# Editing a nanobody against a Waedenswilvirus virion structural protein

The target, possibly one domain of the full protein: MTQITFKRGSTFAYRIEIPSSFKDGYFASWEVYAQLRQARNDQGDGLIANLTAEWDSLTKTRAVLIGHPVTKHWPLGEAELDIVFVSSDGFKVSSETITVKIERGITR

The starting nanobody: EVQLVESGGGVVQPGGSLRLSCVASRIIVSWTKMAWYRQTPGNQRDWLATIYAFGGTKYADSVKGRFTVSRDNAKNTVYLQMNSLRPEDTALYYCRDKVNQYWGQGTLVTVSS

Folding the sequences together gives this model.
Amino acid sequence: MTQITFKRGSTFAYRIEIPSSFKDGYFASWEVYAQLRQARNDQGDGLIANLTAEWDSLTKTRAVLIGHPVTKHWPLGEAELDIVFVSSDGFKVSSETITVKIERGITR
Amino acid sequence: EVQLVESGGGVVQPGGSLRLSCVASRIIVSWTKMAWYRQTPGNQRDWLATIYAFGGTKYADSVKGRFTVSRDNAKNTVYLQMNSLRPEDTALYYCRDKVNQYWGQGTLVTVSS
Repeated sequence: MTQITFKRGSTFAYRIEIPSSFKDGYFASWEVYAQLRQARNDQGDGLIANLTAEWDSLTKTRAVLIGHPVTKHWPLGEAELDIVFVSSDGFKVSSETITVKIERGITR
Repeated sequence: EVQLVESGGGVVQPGGSLRLSCVASRIIVSWTKMAWYRQTPGNQRDWLATIYAFGGTKYADSVKGRFTVSRDNAKNTVYLQMNSLRPEDTALYYCRDKVNQYWGQGTLVTVSS
């Protein structure tokens, strides 16, 4: 999944699958983090939110669950996120970038 | 302006128990990763326990089996139950929101006969 279309005001909640080439539990003991930022950055760093990012299972590590409960004030337009994986030894890797198009909801 | 306010620290004899509380404002504890740390003078803060948004928990080896992290979502509060306390558990205890990078001010625990 490299693109998400999201209507602001909804709960932001997505499951990001780990590629099957990684065995179950490959990322055991790794922590995950995610941020959502505006793709166009005219002012400052464009941070929209620190997303909650957590493993679906601490032992199997098959997917990262990302989310945020309050989105009604998020800026409309193109945003981006990635997931940072941090090992217990402090080694860090990033996922590919996911594009998020933030749209206005109709039901209010 | 997120605030995390720890309480419940005090003086206790070795082998005793204390329950620390961390009351959060302007964040929802069930939607973030909350953690407990402690610090002795001249040292870095040591991680102790994490409670994840989905409810899972993780502990440092030094406290596993003696400390339990939990939360009450209705009170927006995270707890650290500390049992079988030892003099080396004497420290300033902090809660932390790991997603948003906020710290509390700390609550002092002294384990002494």

The site spans target strands that include Glu31 to Tyr33, Thr52 to Trp55 and Leu65 to His68, along with loop residues such as Thr11, Leu58 and Pro69. Numbering runs sequentially along each chain, without an antibody scheme. Every structure here is predicted, and every verdict on binding is computed from those structures rather than measured.

## Thr57Glu

Problem: Binder Thr57, in CDR2, becomes an acidic glutamate. How does the variant compare with the start?

Solution: It is a far better predicted binder and becomes the running best. Thr57 only grazes target Leu58, and Glu57 has no lasting partner. Binder Phe54 gains contact with target Thr52, while binder Tyr52 loses its hydrogen bond to target Glu31 and binder Lys33 stops resting against target Glu54. These shifts do not explain so large a gain.

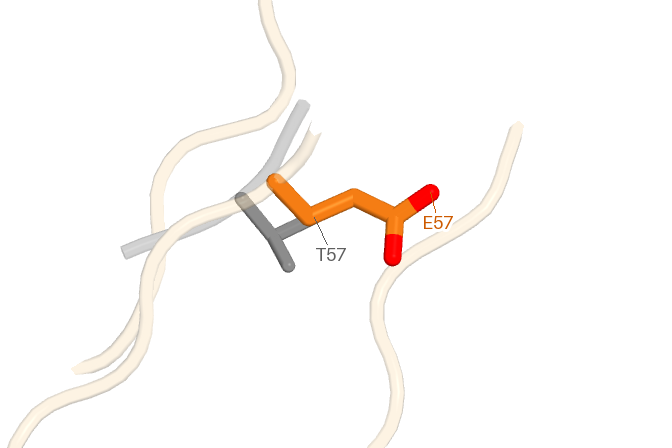
Thr57Glu, with the old side chain gray and the new one orange; target residues, blue in these close-ups, are too distant to appear here. Dashes in these pictures mark polar contacts in a single prediction; the description keeps to bonds found in a majority of the models.

## Phe54Trp

Problem: What happens when binder Phe54, in CDR2, grows into tryptophan?

Solution: The edit is predicted to destabilize the complex severely and is dropped. Phe54 lies against target Thr52, Glu54 and Leu65 and forms a backbone hydrogen bond with that glutamate. With tryptophan, no reliable binding arrangement emerges. The larger ring may be hard to accommodate with the loop as it stands.

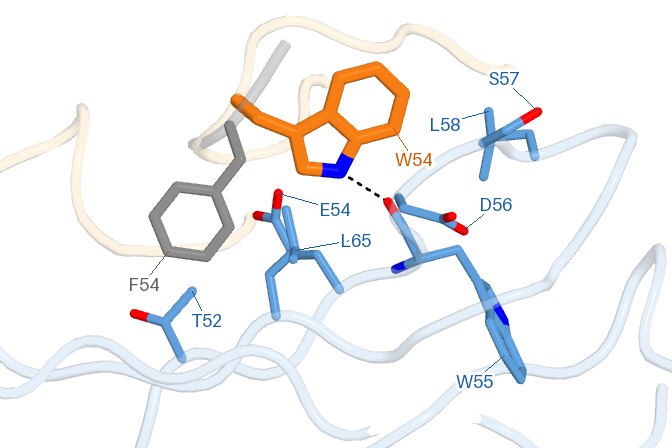
Phe54Trp beside target Thr52, Glu54 and Leu65.

## Trp31Phe

Problem: Can phenylalanine stand in for binder Trp31 in CDR1?

Solution: The variant is a far poorer predicted binder, so Trp31 stays. The tryptophan covers target Thr11, Gly67, His68 and Pro69, and makes a backbone hydrogen bond to target Thr52. The variant cannot be placed with confidence, perhaps because a single ring covers too little of this patch.

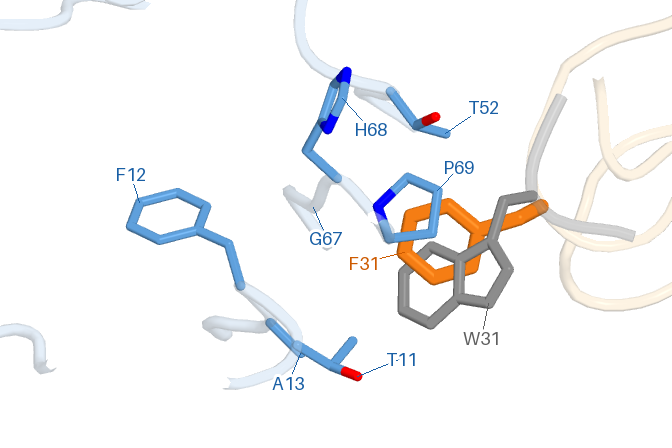
Trp31Phe near target Thr11, Gly67, His68 and Pro69.

## Tyr52Ser

Problem: Binder Tyr52, in CDR2, shrinks to serine. What follows?

Solution: A large destabilization is predicted, and the edit is discarded. Tyr52 rests against target Glu54 and Leu58. Without its ring the nanobody docks differently, with Ser52 just brushing target Glu96, which suggests that the ring helps set the orientation.

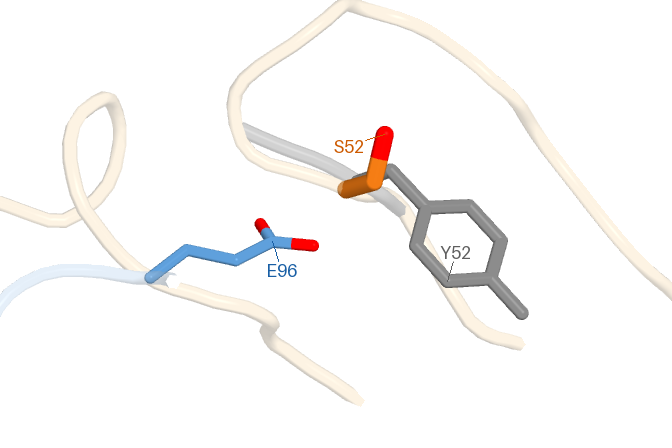
Tyr52Ser in an overlay of the two binders, with target Glu96.

## Phe54Arg/Val99Pro

Problem: How does the binder fare with arginine at 54 in CDR2 and proline at 99 in CDR3?

Solution: It is a much poorer predicted binder, and neither edit is kept. Binder Phe54 leans on target Thr52, Glu54 and Leu65, and binder Val99 on target Asn50 and Thr52. The variant has no dependable placement. Arginine puts charge on a partly nonpolar patch and proline constrains the backbone, so either could be responsible.

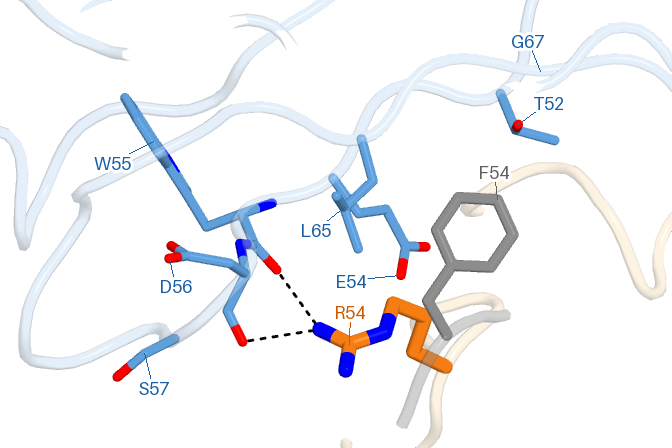
The Phe54Arg edit near target Thr52, Glu54 and Leu65.

## Thr32Ser

Problem: Does removing a methyl group from binder Thr32, in CDR1, matter?

Solution: The edit is predicted to stabilize the complex and joins Glu57 in the running best. Thr32 skims target Thr52, while Ser32 skims both that residue and target Glu54. Such faint contacts leave the gain unexplained.

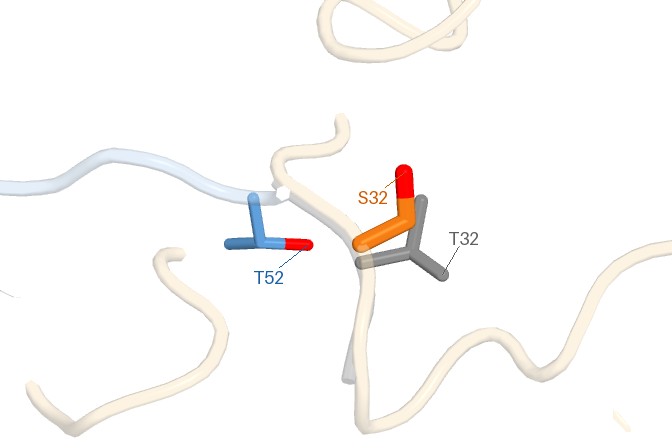
Thr32Ser beside target Thr52.

## Phe54Trp/Gly55Thr

Problem: What comes of placing tryptophan at binder position 54 and threonine at 55, side by side in CDR2?

Solution: The variant is a better predicted binder, and both edits carry forward. Trp54 keeps the phenylalanine's contacts. Where Gly55 had no steady partner, Thr55 hydrogen-bonds to target Glu54 through backbone and side chain, bonds to the backbone of target Trp55, and nestles against target Ser57 and Leu58. Target Glu31 also regains a salt bridge with binder Lys33 and a hydrogen bond with binder Tyr52.

Phe54Trp fared badly earlier, so context matters. Thr55 may secure the loop, but it is never tested alone, and binder Ser32 is now present too.

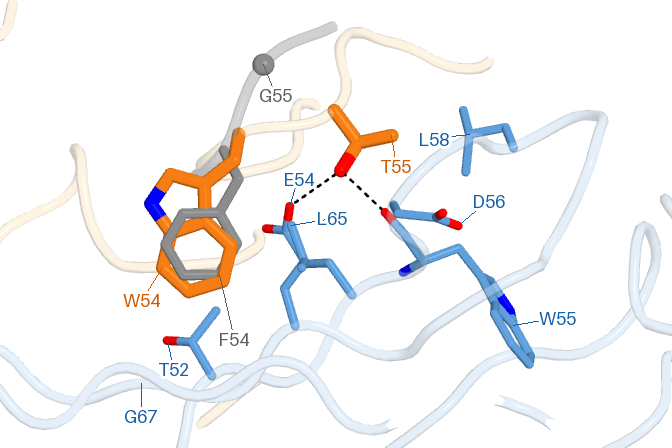
Phe54Trp/Gly55Thr with target Thr52, Glu54, Trp55, Leu58 and Leu65.

## Tyr52Lys

Problem: Binder Tyr52 becomes a positively charged lysine. How does the complex respond?

Solution: It is predicted to be destabilized, so Tyr52 remains. Lys52 still touches target Glu54 but lacks the tyrosine's hydrogen bond to target Glu31 and its contact with target Leu58. Binder Thr55 loses its hold on target Trp55 and Ser57, and binder Lys33 its bond to the target Val32 backbone. New contacts, binder Lys33 with target Thr52 and binder Trp54 with target Gly67, apparently cannot compensate.

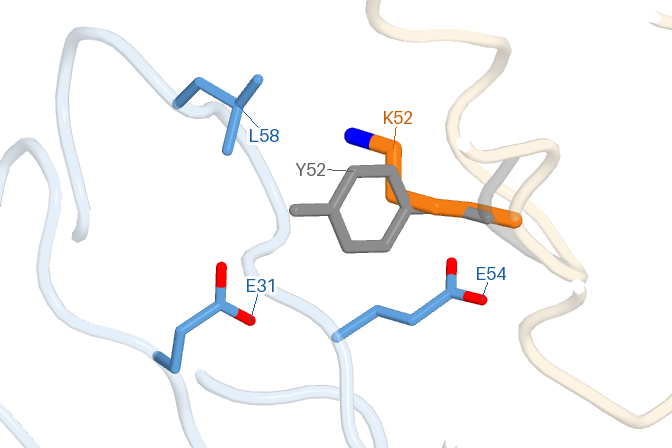
Tyr52Lys among target Glu31, Glu54 and Leu58.

## Trp54Asn/Lys98Val

Problem: What is the effect of asparagine at binder position 54 together with valine at 98, in CDR3?

Solution: The pair makes a far poorer predicted binder and is set aside. It removes both the binder ring lying on target Thr52, Glu54 and Leu65 and the salt bridge from binder Lys98 to target Glu31. No convincing complex is modelled, and the two losses cannot be weighed separately.

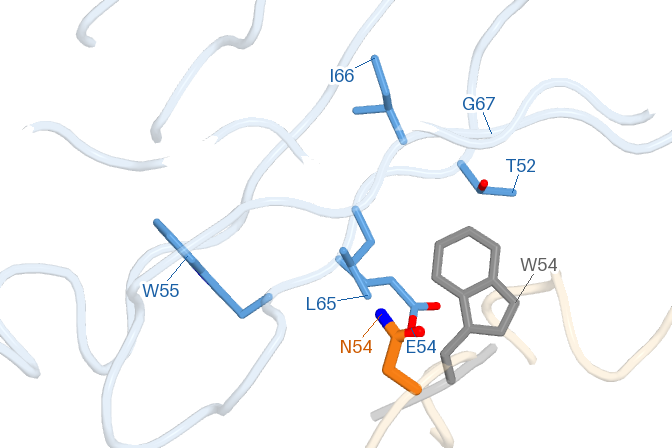
The Trp54Asn edit near target Thr52, Glu54 and Leu65.

## Lys33Arg

Problem: Is arginine interchangeable with binder Lys33 in CDR1?

Solution: The variant is a poorer predicted binder, and lysine is retained. Both residues hydrogen-bond to the backbone of target Val32 and Ala53, but arginine loses the salt bridge to target Glu31 and the contact with target Glu54. Binder Tyr52 also lets go of target Glu31, and binder Thr55 of target Ser57. The charge is unchanged, so the bulkier tip probably fits less well.

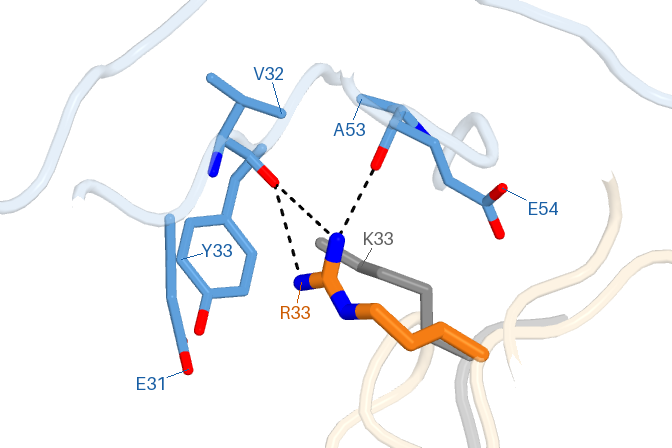
Lys33Arg with target Glu31, Val32, Ala53 and Glu54.

## Ala53Leu/Asn100Leu

Problem: Leucines replace binder Ala53 in CDR2 and Asn100 in CDR3. What does the added nonpolar bulk do?

Solution: It is predicted to destabilize the complex greatly, and both edits are dropped. Leu53 keeps the backbone bond to target Glu54 and adds contact with target Thr52, while Leu100 trades a hydrogen bond to target Asn50 for simple packing. Binder Lys58 reaches target Leu58, but binder Lys33 and Tyr52 lose their links to target Glu31, and binder Trp54 leaves target Thr52. The lost polar bonds may outweigh the new packing, though neither leucine can be singled out.

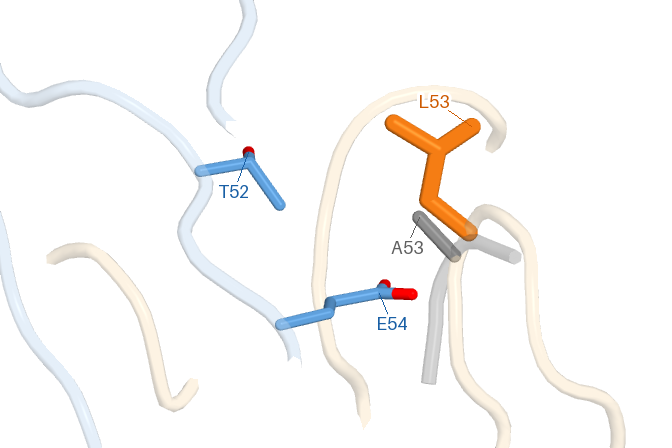
The Ala53Leu edit beside target Thr52 and Glu54.

## Lys33Tyr/Trp54Ser

Problem: How does a variant with tyrosine at binder position 33 and serine at 54 compare?

Solution: It is a much poorer predicted binder, leaving the running best unchanged. Tyrosine cannot reproduce binder Lys33's salt bridge to target Glu31, and serine offers little surface to target Thr52 and Leu65. Either change might explain why the nanobody finds no trustworthy position.

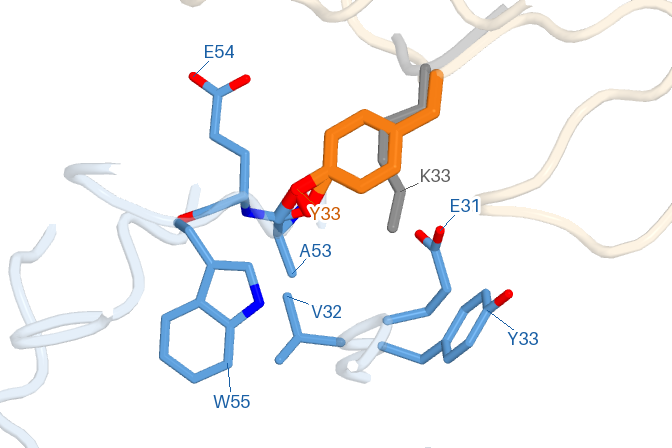
The Lys33Tyr edit near target Glu31, Val32, Tyr33 and Ala53.

## Tyr52His

Problem: What if binder Tyr52 becomes histidine, another aromatic residue?

Solution: The prediction is a severe destabilization, so tyrosine stays. The variant yields no credible docking. Histidine is shorter and more polar, and may be unable to span target Glu31, Glu54 and Leu58 as tyrosine does. Serine and lysine also fell short, suggesting that tyrosine's shape and reach both matter.

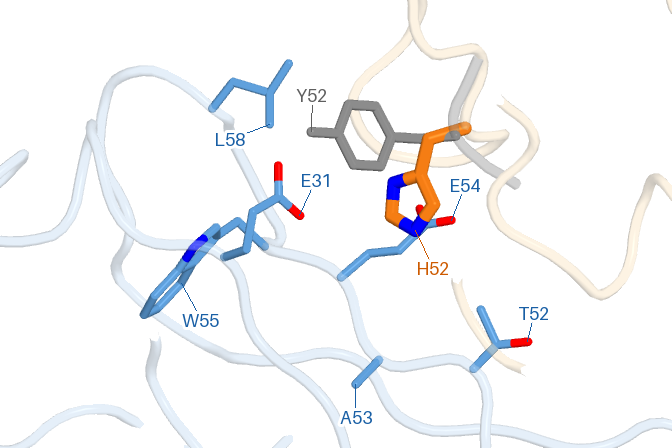
Tyr52His in an overlay of the two binders, with target Glu31, Glu54 and Leu58.

## Ser32Asp

Problem: Binder Ser32 becomes aspartate. What does a negative charge do here?

Solution: Predicted binding is essentially unchanged, and Ser32 is kept. Either residue makes only glancing contact with target Thr52 and Glu54, probably too little for the charge to matter.

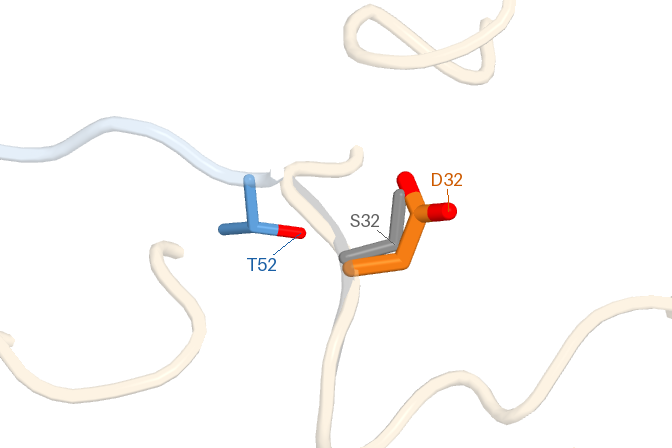
Ser32Asp beside target Thr52.

## Val99Ile

Problem: Binder Val99, in CDR3, gains one carbon to become isoleucine. What is the result?

Solution: The variant is a poorer predicted binder and is not adopted. Both side chains sit against target Asn50 and Thr52, so the contacts do not account for the drop. A snug fit is one possible reason.

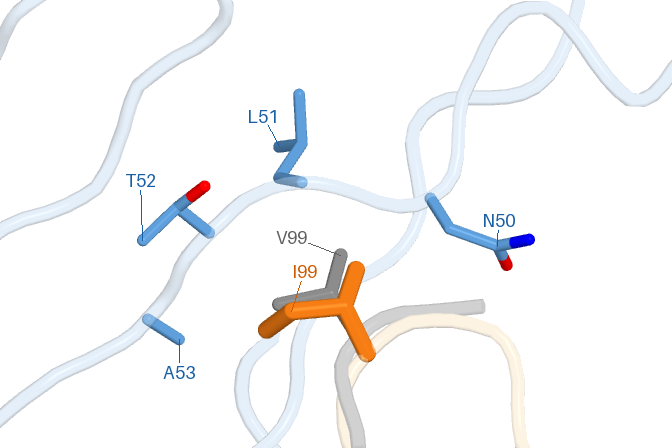
Val99Ile near target Asn50 and Thr52.

## Lys98Arg

Problem: How does arginine do in place of binder Lys98?

Solution: The complex is predicted to be about as stable as before, and Lys98 remains. The lysine's salt bridge to target Glu31 gives way to a hydrogen bond with target Tyr33. One polar interaction seems to substitute for the other.

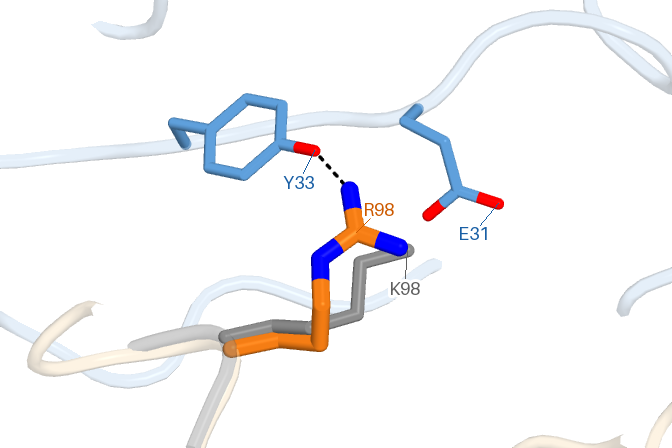
Lys98Arg with target Glu31 and Tyr33.

## Glu57Leu

Problem: What changes when binder Glu57 becomes a nonpolar leucine?

Solution: The variant is neither a better nor a poorer predicted binder, so Glu57 stays. Both residues merely graze target Leu58. This suggests that the earlier gain from Thr57Glu owed more to replacing threonine than to adding charge.

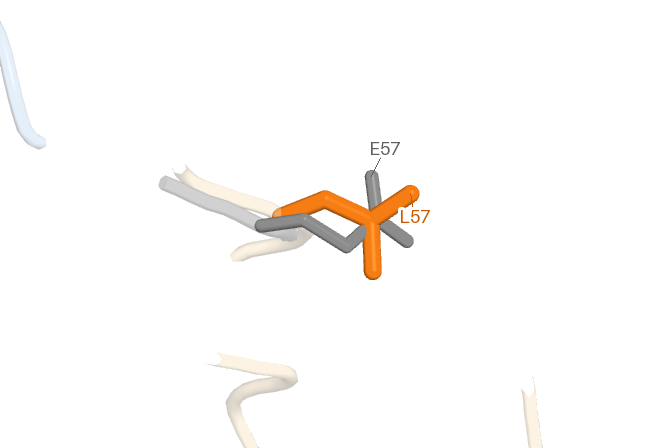
Glu57Leu, with no target residue near enough to be drawn.

## What this target wants from a binder

The overall best carries Thr32Ser/Phe54Trp/Gly55Thr/Thr57Glu and is a far better predicted binder than the start, with a confidently modelled interface.

Its sequence: EVQLVESGGGVVQPGGSLRLSCVASRIIVSWSKMAWYRQTPGNQRDWLATIYAWTGEKYADSVKGRFTVSRDNAKNTVYLQMNSLRPEDTALYYCRDKVNQYWGQGTLVTVSS

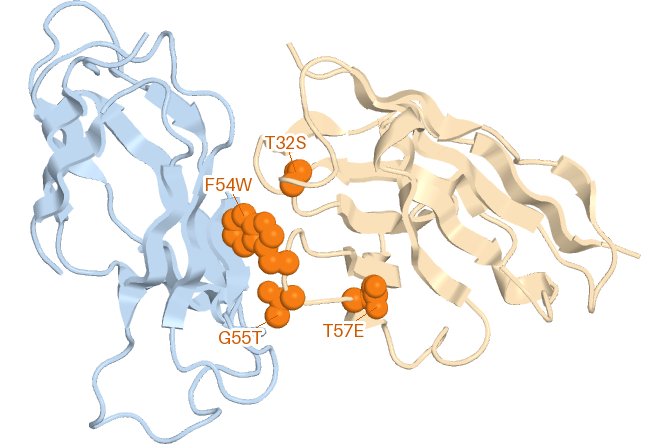
The final complex, with the target pale blue, the binder pale orange and the side chains that differ from the start as orange spheres.

The predictions favor aromatic side chains at three binder positions. Trp31 covers the target patch around Gly67 to Pro69, Tyr52 spans target Glu31, Glu54 and Leu58, and position 54 lies over target Thr52 and Leu65. Phenylalanine serves at 54, while tryptophan is favored only in the design that also has Thr55 and Ser32.

They also favor precise polar partners: binder Lys33 for target Glu31 and the nearby backbone, and a small hydrogen-bonding threonine at binder position 55 for target Glu54 and Trp55. In CDR3, a compact Val99 and a polar Asn100 meet target Asn50, and position 98 accepts lysine or arginine. At the edge, binder position 32 takes serine or aspartate and position 57 glutamate or leucine, with threonine disfavored at both.

The predictions argue against shrinking the aromatic residues, enlarging binder Lys33 or Val99, and adding nonpolar bulk at the expense of the polar bonds around target Glu31.